# Tuning a Minibinder Against a DUF551 Domain

The surface this binder covers combines short β-strands with neighboring loops and mixes acidic, small polar and hydrophobic side chains. It belongs to a DUF551 domain-containing protein from Sphaerotilaceae.

Target sequence: MNASNWTATADSLSPTGALVLVAGWNADTPNAELVYRAARLVNDDAATDEAGHAVEVWADDVHMEELTFTPTHWQPIQAPARRPS

Starting 92-residue minibinder: SLLPRRIVFRDPETGSVVTADVQDNRLILRLRNAEGKKVVFPVQPEDPRVRLSPLELVAEVTERVREFRDPGFEPAVRFALRVLPELAERLR

Backbone model:
Amino acid sequence: MNASNWTATADSLSPTGALVLVAGWNADTPNAELVYRAARLVNDDAATDEAGHAVEVWADDVHMEELTFTPTHWQPIQAPARRPS
Amino acid sequence: SLLPRRIVFRDPETGSVVTADVQDNRLILRLRNAEGKKVVFPVQPEDPRVRLSPLELVAEVTERVREFRDPGFEPAVRFALRVLPELAERLR
């Protein structure tokens, strides 16, 4: 948690639709294997909260499928620095 | 501290699915009905200095599910109320 670039999802969420790197513990490996994915927080058209408000889910970047784990942290993905030629 | 977990219960009789995402001081319960629609119950204290045990989180979400009224989710609600005691036991 002391890495300077990580934001806890409990503190704030990434902007909707922004591509970010997420981290969390894989539910299928309960011994706390930390996993990383490129993902987006997106609106789930099939879901609401109990008051009927729209909800967001974390979806992987490649197939836009809901992640199999719940991210605990996220950070922006930065383009590589251009090297001088 | 409690490691994040996802626990899934499936009811083959109704097609209902209950998913619990458990983190420190937070529980997100999702009910999915046979048509694929979902309702989400996020439980965490508004004040992050307030700490709820996993059992307290399950107790709170159980009351919110019991109070939820939507005919399209009635089988999923009944299933959720049936499996929430087992969820509490797994989180003990």
């Amino acid at each position: 948690m002391n890495a300077s670039n990580w934001t806890a999802t409990a503190d704030s969420l990434s902007p909707t639709g922004a591509l970010v790197l997420v981290a969390g513990w894989n539910a299928d490996t309960p011994n706390a294997e930390l996993v990383y994915r490129a993902a987006r927080l997106v609106n789930d058209d099939a879901a609401t909260d109990e008051a009927g408000h729209a909800v967001e889910v974390w979806a992987d970047d490649v197939h836009m499928e809901e992640l199999t784990f719940t991210p605990t942290h996220w950070q922006p993905i930065q383009a590589p620095a251009r090297r001088p030629s | 501290s409690l490691l994040p977990r996802r626990i899934v219960f499936r009811d083959p009789e109704t097609g209902s699915v209950v998913t619990a995402d458990v983190q420190d001081n937070r529980l997100i319960l999702r009910l999915r009905n046979a048509e694929g629609k979902k309702v989400v119950f996020p439980v965490q204290p508004e004040d992050p200095r307030v700490r709820l045990s996993p059992l307290e989180l399950v107790a709170e979400v159980t009351e919110r599910v019991r109070e939820f009224r939507d005919p399209g989710f009635e089988p999923a609600v009944r299933f959720a109320l049936r499996v929430l005691p087992e969820l509490a036991e797994r989180l003990r």

All structures and binding effects here are inferred by computation, not observed. Each trial swaps binder residues in the template, the best design so far, and is compared with it. Residues are the binder's unless marked as the target's.

## Trial 1

Problem: What does p.Arg30His/p.Arg64Lys, in strand 3 and helix 1, do?

Solution: Predicted affinity decreases. In the template, Arg30 forms a salt bridge with target Glu66, and Arg64 with target Glu50. Histidine is shorter and mostly neutral, while lysine keeps the charge but offers fewer hydrogen bonds. Either could matter, as the variant cannot be placed reliably.

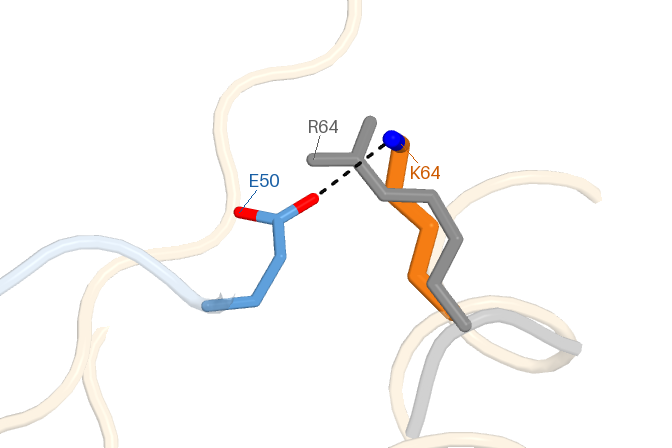
The swap p.Arg64Lys near target Glu50, with the old side chain gray, the new one orange and target residues blue. Here and below, any dashes link polar atoms that lie close in one sampled model; the text counts only contacts that most of the models share.

## Trial 2

Problem: How does p.Gly36Ala/p.Lys38Leu, both in strand 4, fare?

Solution: It is predicted to bind far more weakly, and its pose is uncertain. Gly36 only grazes target Ala46, but Lys38 bridges target Asp44 and Glu66, rests on Ala46 and Ala47, and pairs backbones with Ala46 and Thr48. Leucine cannot form those salt bridges, and alanine may also restrict the backbone.

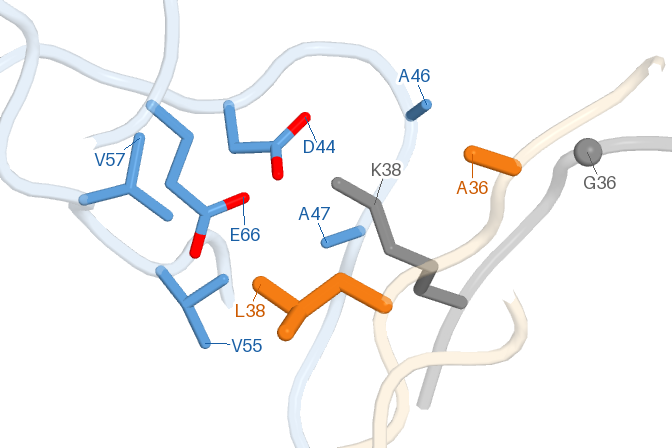
The swaps p.Gly36Ala/p.Lys38Leu, overlaid on the template's pose, near target Asp44, Ala46 and Glu66.

## Trial 3

Problem: What follows from p.Arg6Gly/p.Val39Ile, in strands 1 and 4?

Solution: The variant is inferior by the score, with no dependable placement. Arg6 hydrogen-bonds to the backbone of target Leu67, and Val39 lies against target Glu50. Isoleucine is a mild change, so losing arginine's long donor side chain seems the likelier cause.

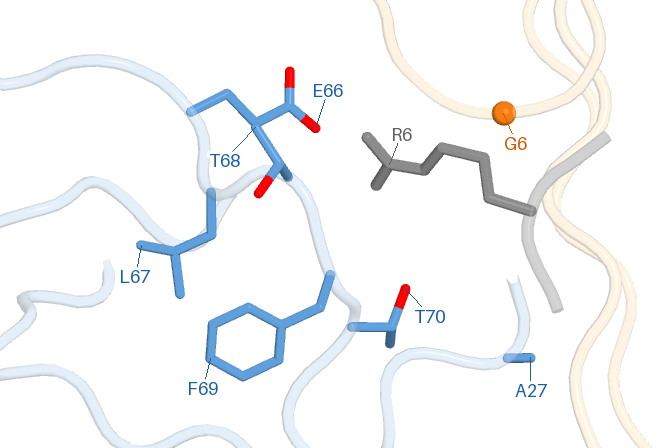
The swap p.Arg6Gly near target Leu67, Phe69 and Thr70.

## Trial 4

Problem: How does p.Arg30Val/p.Lys38Asn, in strands 3 and 4, compare?

Solution: It is predicted to destabilize the complex. No trustworthy pose emerges, but both original residues pair with target Glu66, and Lys38 also with target Asp44. Short, neutral replacements probably leave this acidic patch without partners.

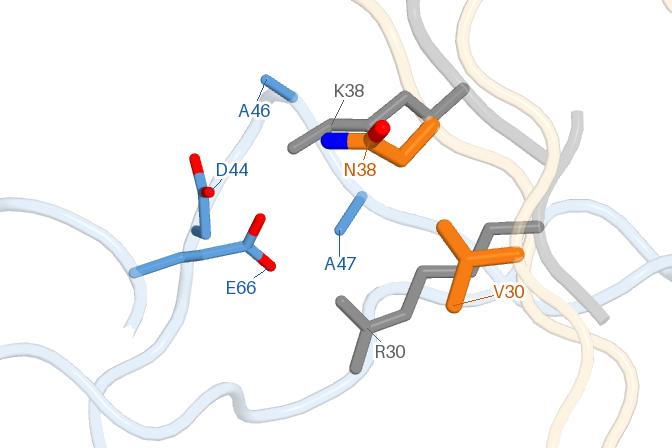
The swaps p.Arg30Val/p.Lys38Asn near target Asp44 and Glu66.

## Trial 5

Problem: What is the effect of p.Leu3Phe/p.Lys38Met, in the N-terminal loop and strand 4?

Solution: Predicted binding weakens, and the binder's position is unresolved. Methionine approximates lysine's shape but lacks the charge for target Asp44 and Glu66. Phenylalanine adds bulk where Leu3 meets target Ala32, so charge loss is not the only suspect.

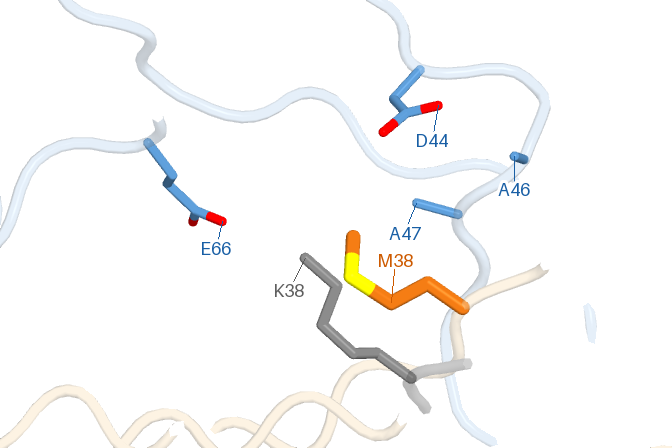
The swap p.Lys38Met near target Asp44, Ala47 and Glu66.

## Trial 6

Problem: What happens with p.Pro4Ile/p.Arg30Pro, in strands 1 and 3?

Solution: Predicted affinity falls sharply, and no reliable pose results. Isoleucine reshapes the spot where Pro4 sits against target Trp25 and Thr72. Proline at 30 cannot bridge to target Glu66 and, lacking a backbone NH, may disrupt the binder's own sheet.

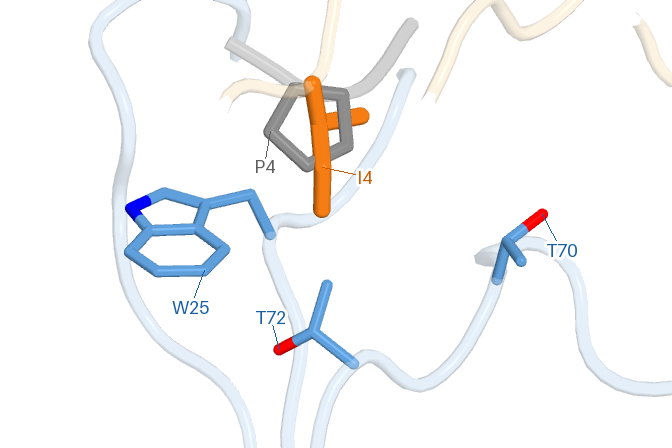
The swap p.Pro4Ile, overlaid on the template's pose, near target Trp25 and Thr72.

## Trial 7

Problem: How does p.Pro4Lys/p.Val40Arg, in strands 1 and 4, perform?

Solution: It is inferior by the score and cannot be positioned with confidence. Val40 pairs backbones with target Thr48 and touches target Val55, while Pro4 meets target Trp25. Long, charged side chains may fit these nonpolar contacts poorly, even on an acidic target.

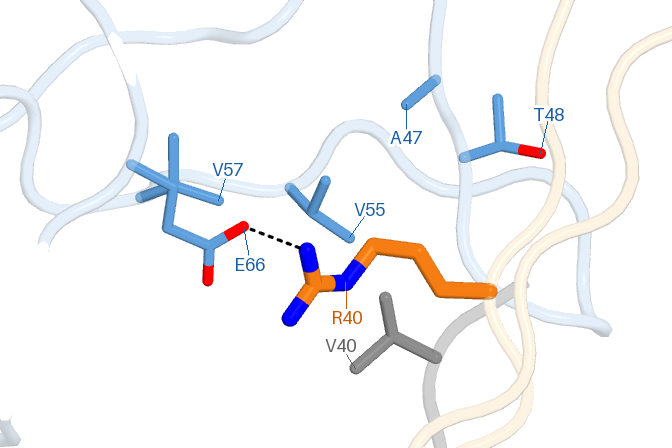
The swap p.Val40Arg near target Thr48 and Val55.

## Trial 8

Problem: What does p.Pro4Tyr/p.Glu63Arg, in strand 1 and helix 1, do?

Solution: Predicted affinity increases, and this becomes the template. Where proline touched target Trp25 and Thr72, Tyr4 spreads across target Gly24, Trp25, Asn26, Phe69 and Thr70 and pairs backbones with Trp25 and Ala27. Leu2 gains contact with target His73, Leu3 with target Ala27, and Arg5 forms a salt bridge with target Asp28.

A broad ring and a freed backbone NH plausibly explain the gain. Position 63 has no lasting target contact before or after, though its charge reversal could contribute.

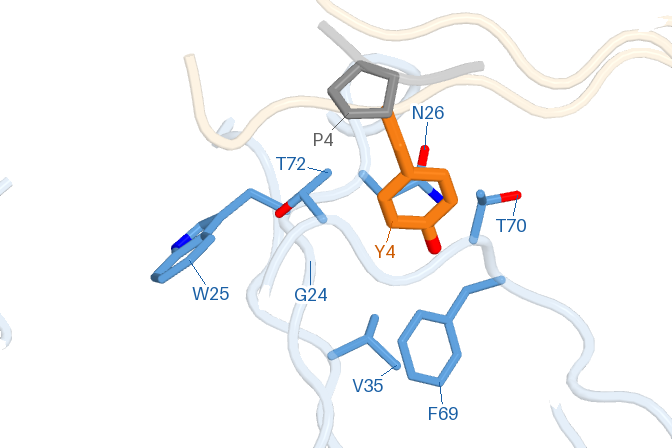
The swap p.Pro4Tyr among target Gly24, Trp25, Asn26, Phe69 and Thr70.

## Trial 9

Problem: How does p.Val39His/p.Arg64Tyr, in strand 4 and helix 1, fare?

Solution: It is predicted to destabilize the complex severely, leaving the pose in doubt. In the template, Val39 leans on target Glu50 and Arg64 pairs with its charge. The rings may crowd that glutamate, and tyrosine cannot replace the salt bridge.

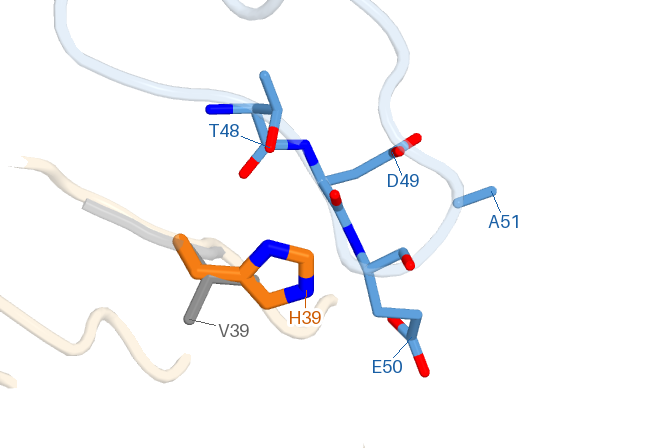
The swap p.Val39His, overlaid on the template's pose, near target Asp49 and Glu50.

## Trial 10

Problem: What follows from p.Gln23Met/p.Arg30Glu, in strands 2 and 3?

Solution: The modelled interface deteriorates. Position 23 shifts from target Thr72 to Thr70, while Glu30 puts a negative charge beside target Glu66, the former salt-bridge partner. Repulsion is the likely problem. Other contacts reshuffle, with Leu2 leaving target His73 and Val39 reaching target Asp49.

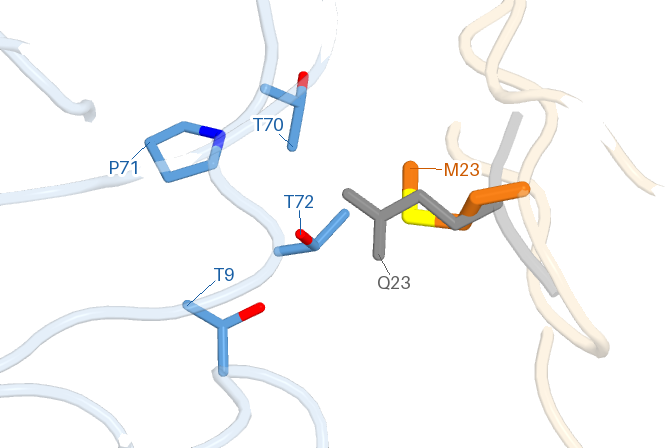
The swap p.Gln23Met near target Thr70 and Thr72.

## Trial 11

Problem: How does p.Leu2Tyr/p.Pro42Arg, in the N-terminal loop and strand 4, compare?

Solution: It is superior by the score and is carried forward. Tyr2 keeps Leu2's backbone hydrogen bond to target Thr72, though the contacts with target Trp25 and His73 are not retained in this model. Pro42 brushes target Glu50, whereas Arg42 has no stable partner, and Val40 loses a backbone bond to that glutamate. The contacts do not explain the gain.

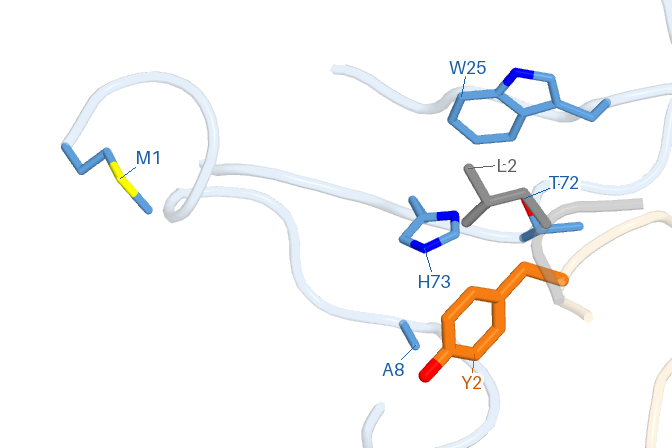
The swap p.Leu2Tyr near target Trp25, Thr72 and His73.

## Trial 12

Problem: What is the effect of p.Tyr2Phe/p.Phe41Met, in the N-terminal loop and strand 4?

Solution: Predicted affinity drops steeply. Phe2 loses the bond to target Thr72 and only skims target Trp25. Leu3 and Tyr4 also lose contacts at target Gly24 and Trp25. Met41 still lies on target Glu50, and Arg42 gains a hydrogen bond to the backbone of target Glu56, so the trouble appears to be N-terminal.

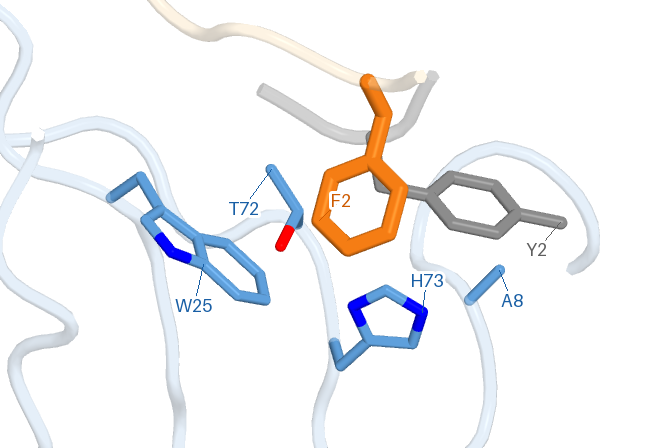
The swap p.Tyr2Phe near target Trp25, Thr72 and His73.

## Trial 13

Problem: What happens with p.Tyr2Ala/p.Tyr4Leu, in the N-terminal loop and strand 1?

Solution: The variant is predicted to bind more weakly. Ala2 has no persistent target contact, Leu4 merely grazes target Trp25 and Ala27, and Arg5 loses target Asp28. Leucine has a backbone NH yet does not keep Tyr4's pairing, suggesting that the tyrosine side chains help seat this segment.

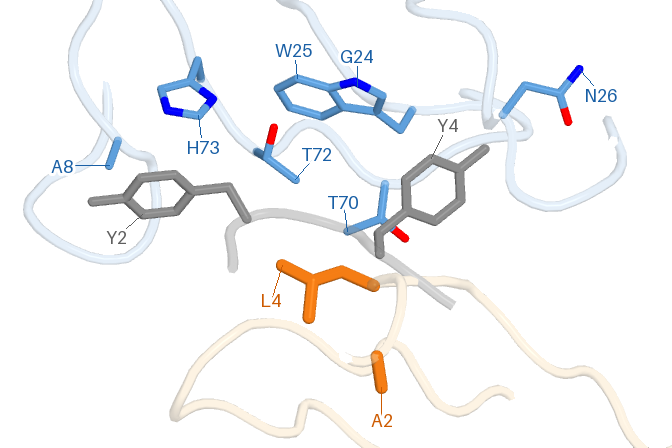
The swaps p.Tyr2Ala/p.Tyr4Leu near target Gly24, Trp25, Asn26 and Thr72.

## Trial 14

Problem: How does p.Tyr2Phe/p.Val40Ile, in the N-terminal loop and strand 4, perform?

Solution: The modelled interface deteriorates greatly. Ile40 preserves valine's contacts with target Thr48 and Val55. Phe2, however, loses target Thr72, Leu3 leaves target Trp25 and Ala27, and Tyr4 leaves target Gly24. Together with trial 12, this casts suspicion on Phe2, although neither trial isolates it or shows why tyrosine's hydroxyl would matter.

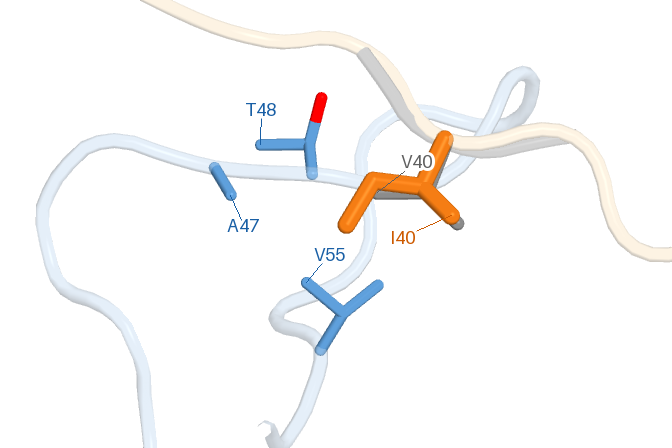
The swap p.Val40Ile near target Thr48 and Val55.

## Trial 15

Problem: What does p.Tyr2Gln/p.Arg5Asn, in the N-terminal loop and strand 1, do?

Solution: Predicted affinity decreases. The backbone bond at position 2 moves from target Thr72 to Asn26, and short, neutral Asn5 cannot keep arginine's salt bridge with target Asp28. Leu3 and Tyr4 lose packing too, suggesting that the segment slips as a unit.

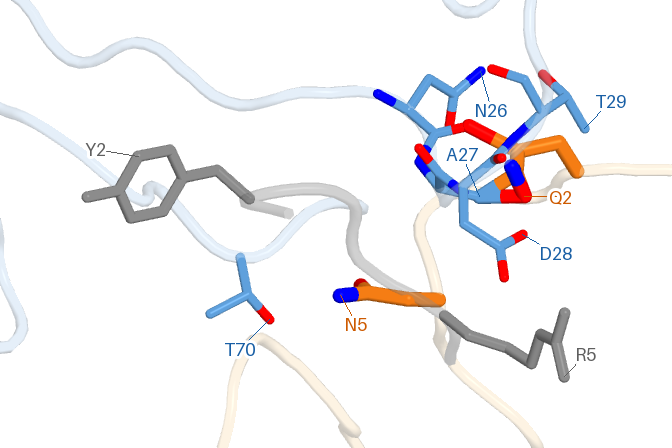
The swaps p.Tyr2Gln/p.Arg5Asn near target Asn26 and Asp28, with the template overlaid on the new pose.

## Trial 16

Problem: How does p.Gln23Leu/p.Arg69Pro, in strand 2 and a loop, fare?

Solution: It is predicted to bind more tightly and becomes the template. Leu23 rests on target Thr70 instead of Thr72, and Arg26 gains contact with target Ala10. Leucine may suit threonine's methyl group, but Met23 made the same shift in trial 10, where Glu30 may have masked a benefit. Position 69 has no steady target partner either way, though proline could stiffen its loop.

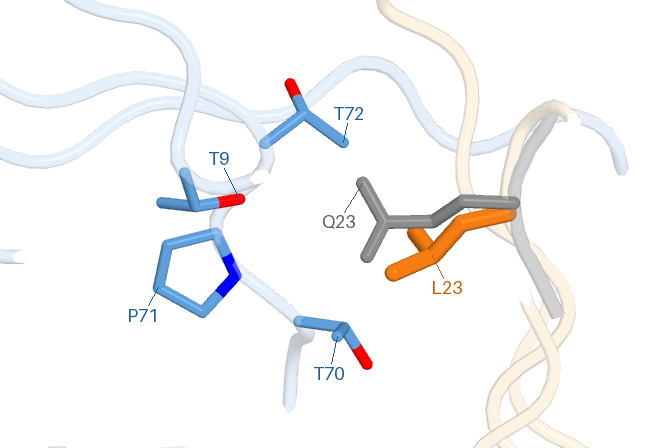
The swap p.Gln23Leu near target Thr9, Thr70 and Thr72.

## Trial 17

Problem: What follows from p.Leu3Phe/p.Asp21Tyr, in the N-terminal loop and strand 2?

Solution: The variant is far inferior by the score. Phe3 keeps leucine's contacts with target Trp25 and Ala27. Tyr21 lies against target Phe69 and Thr70 but loses aspartate's hydrogen bond to Thr70, while Arg6 loses its bonds to target Leu67 and Thr70. The ring probably disturbs a polar network that added packing cannot replace.

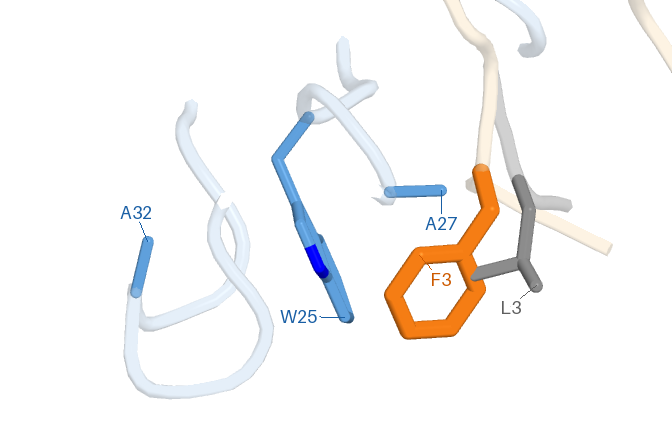
The swap p.Leu3Phe near target Trp25, Ala27 and Ala32.

## Trial 18

Problem: How does p.Ser1Tyr/p.Arg26Asn, at the N-terminus and in strand 3, compare?

Solution: Predicted binding is much weaker. Arg26 hydrogen-bonds to target Thr9 and lies on target Ala10, whereas Asn26, probably too short, scarcely reaches Ala10. Tyr1 loses serine's faint contact with target His73, and Tyr2 trades packing on target Trp25 for His73. Either swap could be responsible.

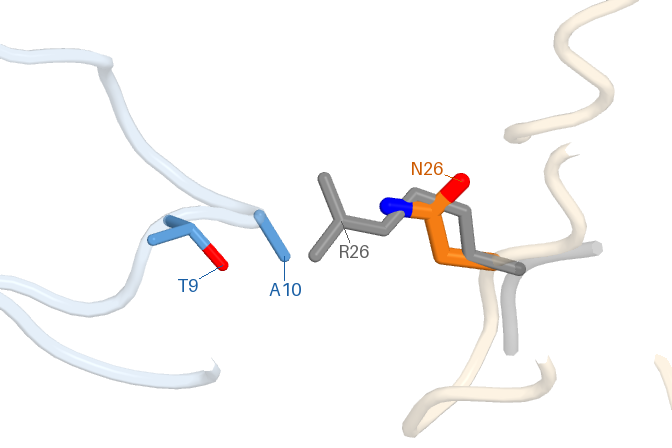
The swap p.Arg26Asn near target Thr9 and Ala10.

## The resulting design

The best design comes from trial 16 and carries p.Leu2Tyr/p.Pro4Tyr/p.Gln23Leu/p.Pro42Arg/p.Glu63Arg/p.Arg69Pro. It is far superior to the start by the score, and its interface is modelled with confidence.

Final sequence: SYLYRRIVFRDPETGSVVTADVLDNRLILRLRNAEGKKVVFRVQPEDPRVRLSPLELVAEVTRRVREFPDPGFEPAVRFALRVLPELAERLR

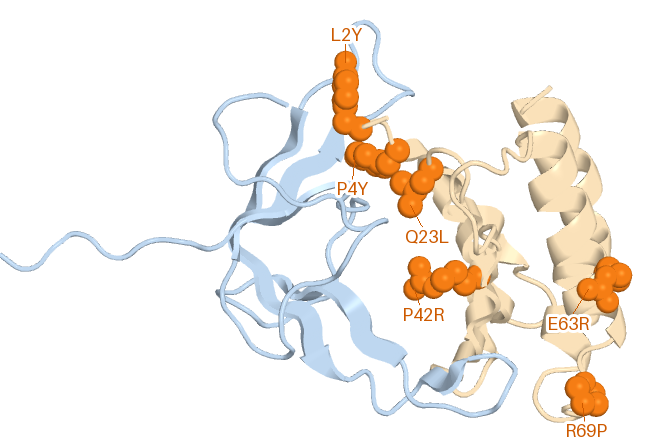
The final complex, with the target pale blue, the binder pale orange and the side chains that differ from the start as orange spheres.

## What this target wants

Because swaps come in pairs, individual preferences are inferences. The predictions favor tyrosines at binder positions 2 and 4, flanking Leu3, with backbone pairing to target Trp25 and Ala27. In the final model, Tyr2 also packs and pairs with target Trp25. Nearby, they favor the hydrogen bonds of Arg6 and Asp21 and the nonpolar Leu23 around target Thr70, with a long Arg26 reaching target Thr9.

They also favor positive partners for the target's acids: Arg5 for Asp28, Arg30 for Glu66, Lys38 for Asp44 and Arg64 for Glu50. Strand 4 pairs with the target backbone through Lys38 and Val40, while Val39, Phe41 and Phe68 lie against target Glu50.

The predictions argue against neutralizing or reversing those charges, placing proline in strand 3, putting phenylalanine at 2, or adding bulky side chains at 21, 39 and 40.